# Fitting a minibinder to a UPF0147 protein

How does a small protein cover an exposed tryptophan while accommodating the acidic and polar side chains around it? Burying an aromatic ring is generally favorable, but burying a charge without a partner is costly. This mostly helical site on the UPF0147 protein ENV19_04520, from the TACK group, poses both problems.

Target sequence: MSKTTRKKDLENEEKIVRAIEMLSFVVNDVTTPRNIRNSIKEVINNLSKKNTTPGIRAAAAINVLDEISQDPNLSTISRTRIWSSLTLLEDIKD

Starting 64-residue minibinder: MTAQQAFQGIVDTVYDVYSGMNRRKKRKLLRAMAKHLEALLDPNVDPDAVLADFKAKVAEIQAQ

In silico complex, binder last:
Amino acid sequence: MSKTTRKKDLENEEKIVRAIEMLSFVVNDVTTPRNIRNSIKEVINNLSKKNTTPGIRAAAAINVLDEISQDPNLSTISRTRIWSSLTLLEDIKD
Amino acid sequence: MTAQQAFQGIVDTVYDVYSGMNRRKKRKLLRAMAKHLEALLDPNVDPDAVLADFKAKVAEIQAQ
């Protein structure tokens, strides 16, 4: 693995880890509706599997999280955390 | 206003406009939100100015 490819992989993985941290706060918040917690758990699981490129995993997560972020039943802080995770995932380049 | 009130104002503004934007505008909106929320962490920053600047940025994004 070249020096440039290694740095890019580390940056992408760091962004994924930080996005998962934000999403985990929402999952662990008992006020989050159960269907939303379950959807986010699946997002976290798919982001953690390294069976496809970071960009493919991020794109799939973005599609789901965009829909979830518009749910009126989210608390202000949880919605902000989902939006923050979206900004991290949008920056991932393969 | 307080920094907490400006924070809430930014988040409320994003919620109000988010669903009406296409993908490209949503990305710009969330990046602007993150930048302005980070600015509120500085105790020397005027929260009224930060919120006003954010709302102007939202209007720019909507006009694109």

Every structure and outcome here is computed rather than measured.

The binder starts with V11, V14 and Y18 from helix 1, and L30 and M33 from helix 2, against the target's W83. Its R23, K26 and R31 form salt bridges with target E90, D66 and D91, respectively. Each mutant is made from the current lead and compared with it.

## V14T + R27K

Does V14T + R27K enhance predicted binding? Yes, and it becomes the current lead. Threonine keeps valine's contact with target W83, lysine keeps arginine's with target E90, and binder Y15 gains a contact with target Q70. These conservative substitutions arrive together, so neither can claim the credit.

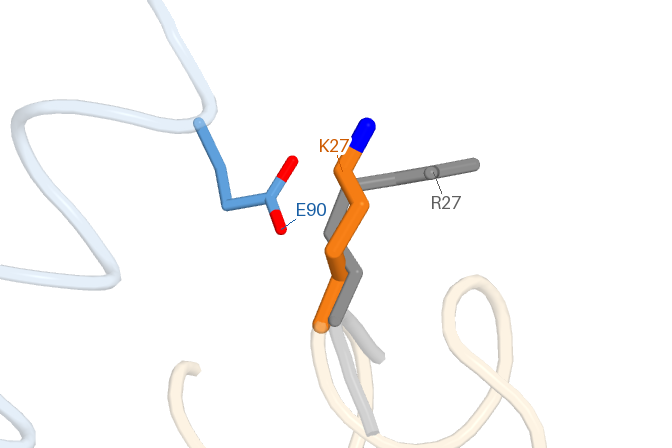
R27K beside target E90, with the old side chain gray, the new one orange and target residues blue. These views use one predicted model apiece and draw its polar contacts as dashes; the discussion ignores those that don't recur across predictions.

## T14W + Y18H + R31H

Is T14W + Y18H + R31H predicted to bind more strongly, more weakly or the same? Far more weakly, with no reliable placement on the target. Tryptophan may crowd target W83, while the histidines replace a hydrogen-bond partner of target D66 and a salt-bridge partner of D91. Any of these could contribute.

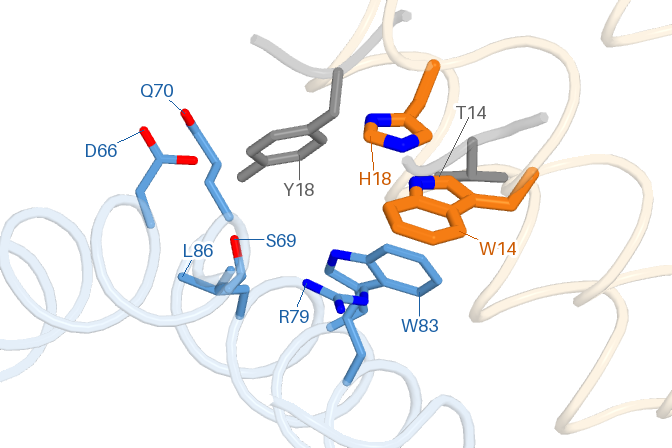
Y18H and T14W near target D66, Q70 and W83.

## V11A

Does V11A come out better, worse or tied? Better in the prediction, and it takes over as the current lead. Valine in helix 1 rested on target T76; alanine only grazes T76, T80 and W83. Binder Y15 now reaches W83, suggesting that a smaller side chain lets the helix settle more closely.

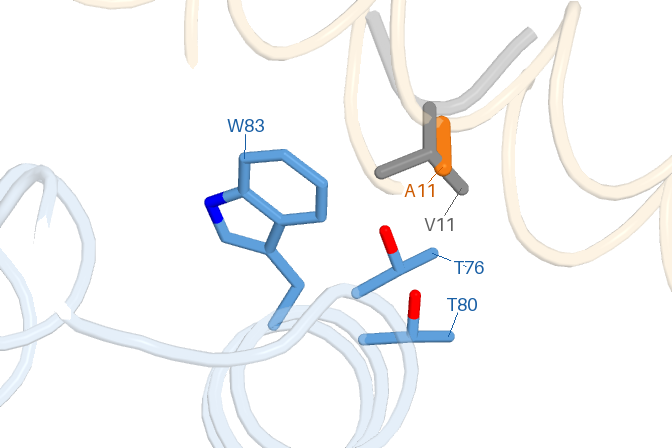
V11A with target T76, T80 and W83.

## S19A

Could S19A cost the binder some grip? No, the predicted grip holds. Serine and alanine alike only brush target Q70 from helix 1, so the hydroxyl seems dispensable. The lead keeps serine.

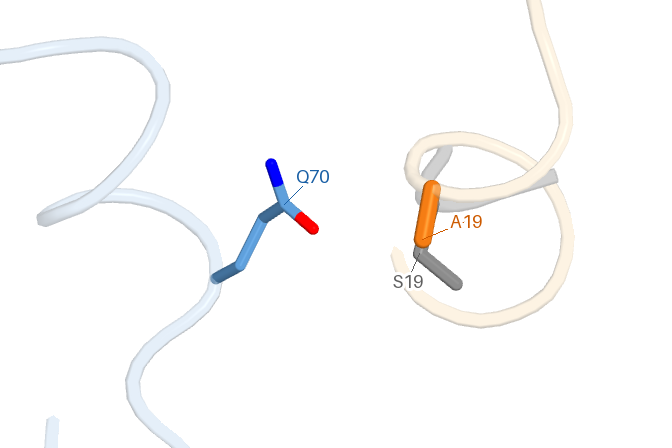
S19A beside target Q70.

## L30Q + M33V

Is predicted binding enhanced by L30Q + M33V? No, it is greatly diminished, and the complex is uncertain. Both original helix 2 residues covered target W83, and L30 also met L86. A polar amide and a shorter side chain probably cover this greasy patch poorly.

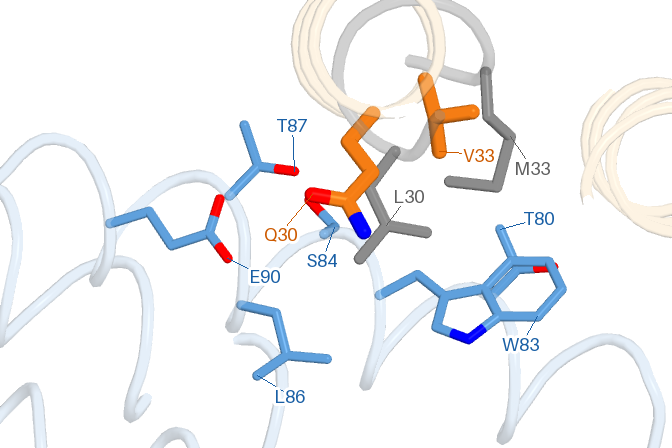
L30Q and M33V near target W83 and L86.

## T14Y + Y18K

Where does T14Y + Y18K belong: stronger, weaker or unchanged? It is predicted to be far weaker, with no dependable binding arrangement. Lysine could in principle pair with target D66, but lacks tyrosine's flat face for Q70 and W83. Position 14 also receives a large ring that may not fit.

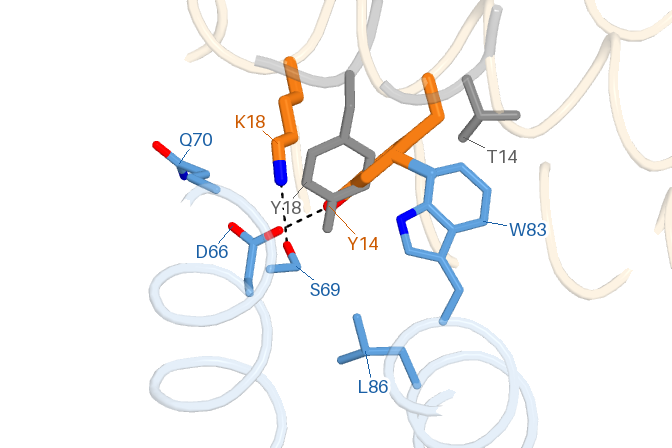
Y18K and T14Y near target D66, Q70 and W83.

## T2N + M21F

Better, worse or a tie for T2N + M21F? A predicted tie, leaving the lead unchanged. Both positions lie in binder loops and make no consistent target contact, before or after.

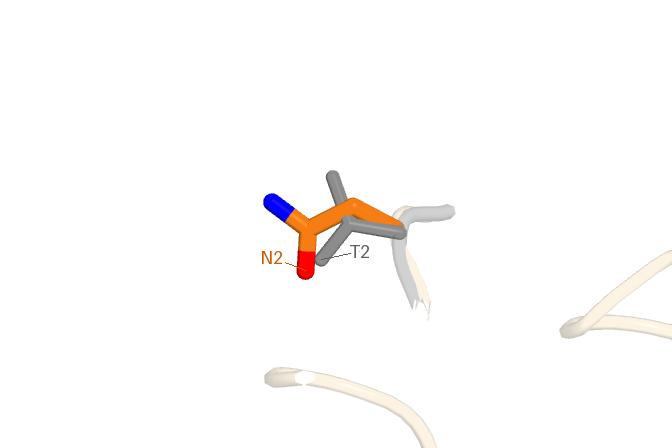
T2N, with no target residue close enough to draw.

## A11E + K27L

Might A11E + K27L loosen the grip? Yes, the predicted grip loosens. Glutamate hydrogen-bonds to target T80, and leucine lies against T87 and E90. However, binder F7 loses target I77 and T80, and binder Q8 no longer rests on T76. The longer residue at 11 may prop helix 1 away, although removing a positive charge near E90 could also matter.

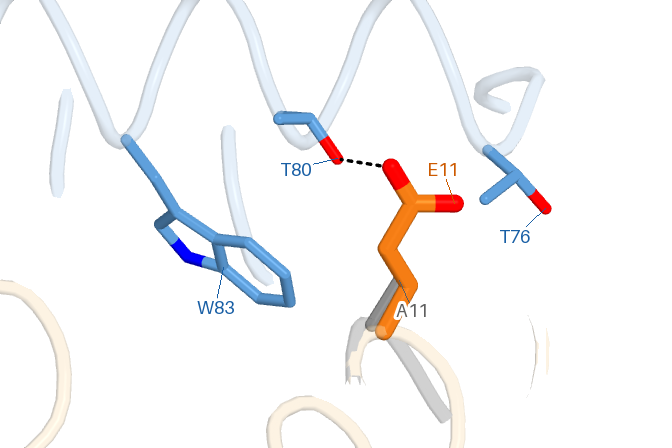
A11E with target T76, T80 and W83.

## S19K + K27R

Does S19K + K27R improve predicted binding? No, it is essentially unaltered, and the lead stays. K19 makes fuller contact with target Q70 than serine does, while R27 meets E90 as lysine does. Extra contact at the rim brings no evident gain.

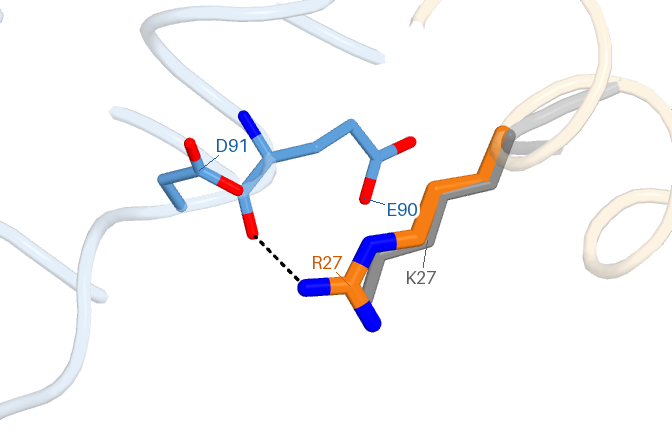
K27R near target E90 and D91.

## M33F

Which bin takes M33F: stronger, weaker or no change? No predicted change, so methionine stays. Phenylalanine keeps target W83 and adds T80, but binder Y18 loses W83. The gain and loss may offset each other.

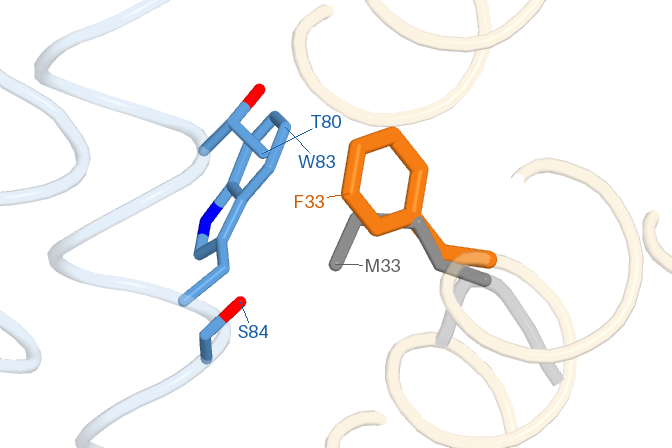
M33F with target T80, W83 and S84.

## Y18M + K27Q

Is Y18M + K27Q better, worse or level? Far worse in the prediction. Methionine still meets target W83 but gives up Q70 and the hydrogen bond to D66, having no hydroxyl to donate. Q27 hydrogen-bonds to target E90, while binder R23 loses its salt bridge there and L30 loses target L86. Losing tyrosine is a plausible cause, though it is not isolated.

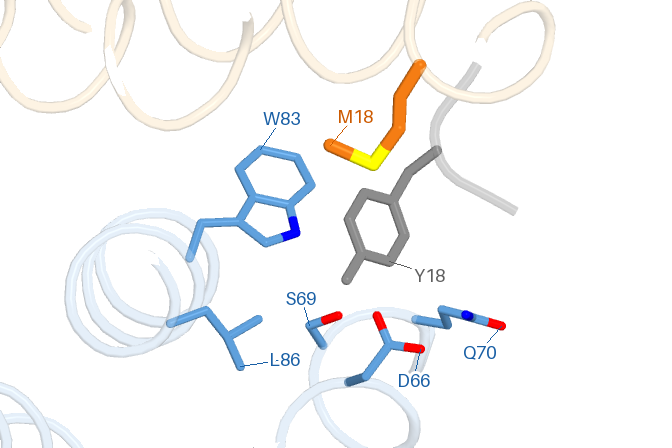
Y18M near target D66, Q70 and W83.

## Y15M + L30M + M33V

Could Y15M + L30M + M33V weaken the hold? Yes, the predicted hold weakens sharply. M15 keeps target R79 and W83 and adds Q70. But M30 misses L86, V33 only skims W83, and binder Y18 slips off that ring. All three new residues are hydrophobic, which suggests that shape matters as well as greasiness.

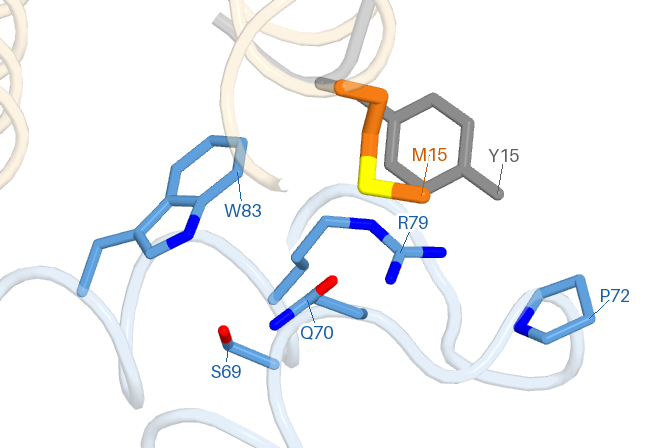
Y15M with target Q70, R79 and W83.

## R23A

Is predicted binding enhanced by R23A? No, it is about the same, and the lead retains arginine. Alanine in helix 2 gives up the salt bridge to target E90 and finds no new partner. Water competes for exposed charges, which may explain why this pair is worth so little.

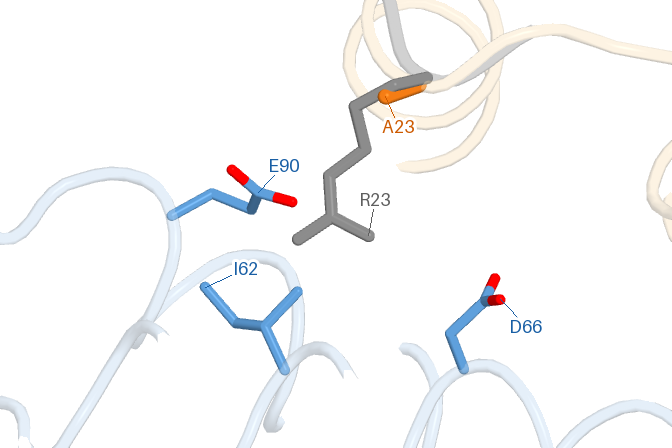
R23A with target I62, D66 and E90.

## T14V + Y15F

Stronger, weaker or unchanged with T14V + Y15F? Unchanged in the prediction, so neither is kept. V14 still meets target W83, and F15 still meets R79 and W83. Each substitution removes a hydroxyl while roughly preserving shape, so neither hydroxyl appears essential.

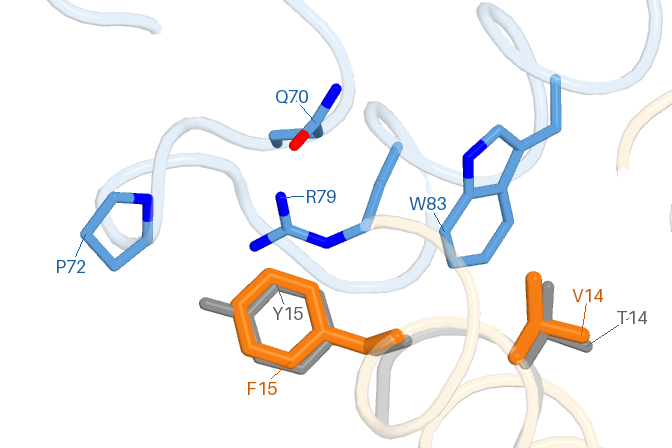
Y15F and T14V near target R79 and W83.

## Q8H

How does Q8H fare: better, worse or tied? It is predicted to tie, and glutamine stays. Histidine in helix 1 keeps the contact with target T76 but loses the hydrogen bond, which seems to contribute little by itself.

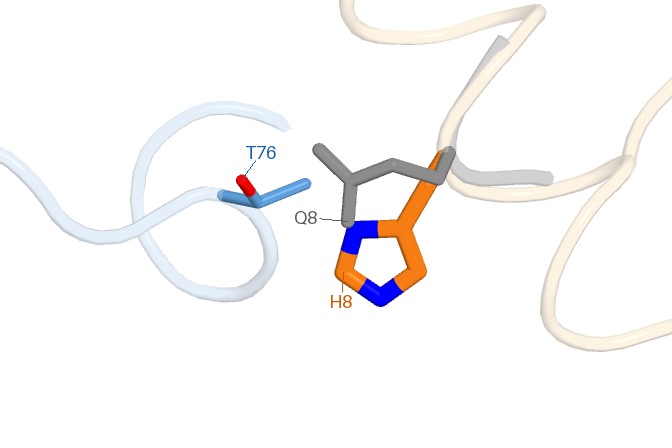
Q8H beside target T76.

## A11R

Could A11R cost some grip? Yes, the predicted grip loosens. Arginine leans on target T76, while binder F7 loses I77 and T80 and binder Q8 loses its hydrogen bond. F7 suffers the same loss with glutamate here, pointing to size rather than the sign of the charge.

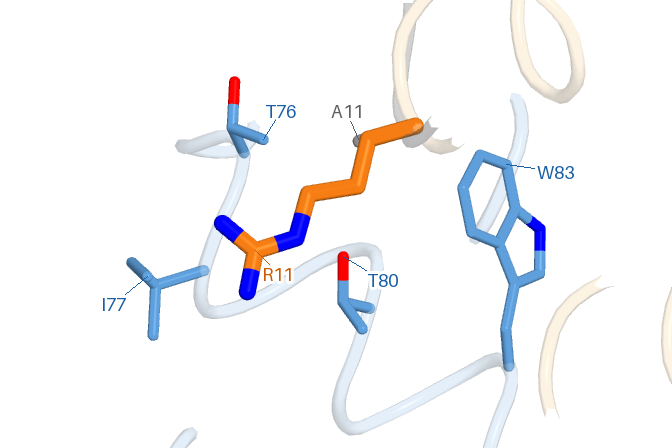
A11R with target T76, I77, T80 and W83.

## K26M + L30Q

Does K26M + L30Q enhance predicted binding? No, it falls steeply, and the binder has no trustworthy placement. Methionine cannot replace lysine's salt bridge to target D66, and glutamine puts a polar group where leucine covered W83 and L86. Both L30Q mutants fare badly, but neither tests it alone.

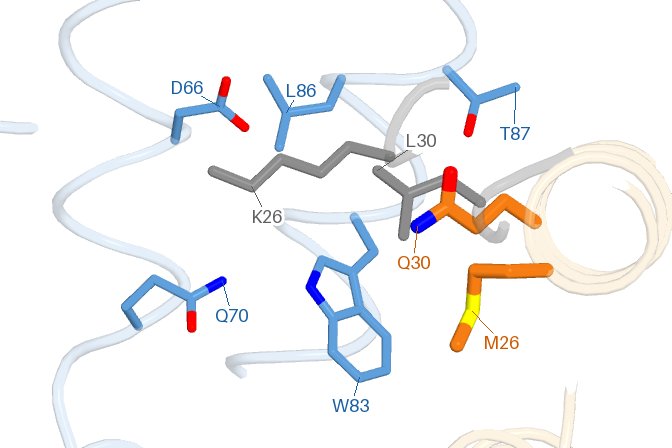
L30Q and K26M near target D66, W83 and L86.

## G9A + M33T + A34M

Does G9A + M33T + A34M count as stronger, weaker or unchanged? Stronger in the prediction, and it becomes the current lead. M34 reaches from helix 2 to target W83 and S84, where alanine had no lasting contact. T33 keeps W83, although binder Y18 loses it. Position 9 has no regular target contact either way, but alanine may steady helix 1 better than glycine. The individual contributions remain unresolved.

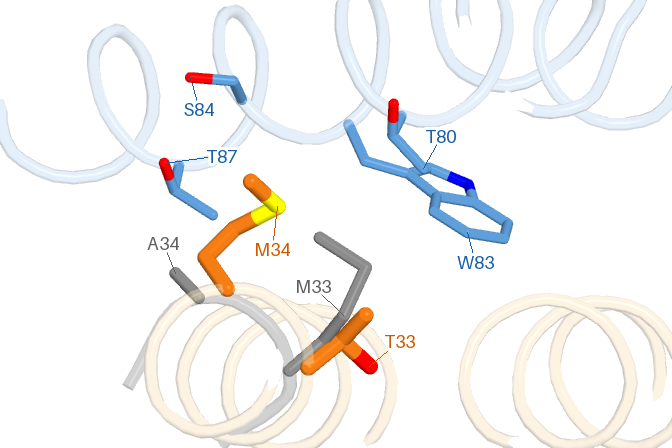
A34M and M33T near target W83 and S84.

## The resulting design

This last lead is the best overall, carrying G9A + V11A + V14T + R27K + M33T + A34M. It is predicted to be far better than the start, with a confidently modelled interface.

Final sequence: MTAQQAFQAIADTTYDVYSGMNRRKKKKLLRATMKHLEALLDPNVDPDAVLADFKAKVAEIQAQ

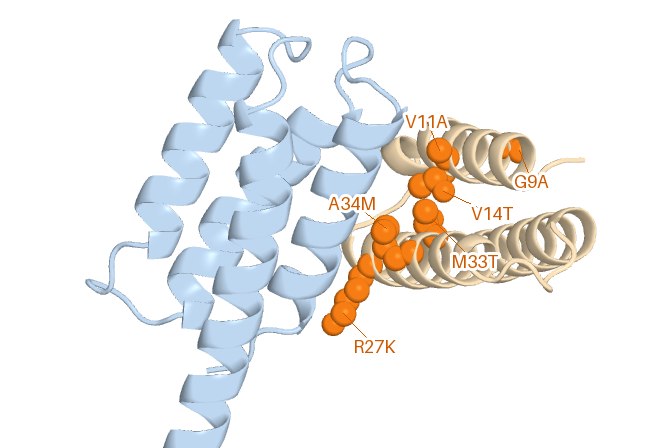
The final complex, with the target pale blue, the binder pale orange and side chains that differ from the start as orange spheres.

## What this target wants

The predictions favor surrounding target W83 with well-fitted side chains. On the binder, that means compact threonine or valine at 14, an aromatic ring at 15, and leucine at 30, which also reaches target L86. Position 33 accepts methionine or phenylalanine, or threonine alongside methionine at 34.

They also favor alanine at 11, apparently leaving room for binder F7 to lie against target T76, I77 and T80. Binder Y18 and K26 supply a hydroxyl and a positive charge to target D66, and lysine or arginine suits position 27 beside E90. The binder's R23 salt bridge and Q8 hydrogen bond each appear optional.

The predictions argue against long side chains at 11, large rings at 14, valine at 33, and replacing Y18, K26 or L30. Only the warning at 11 has support from a single substitution; the others come from combined changes and are less certain.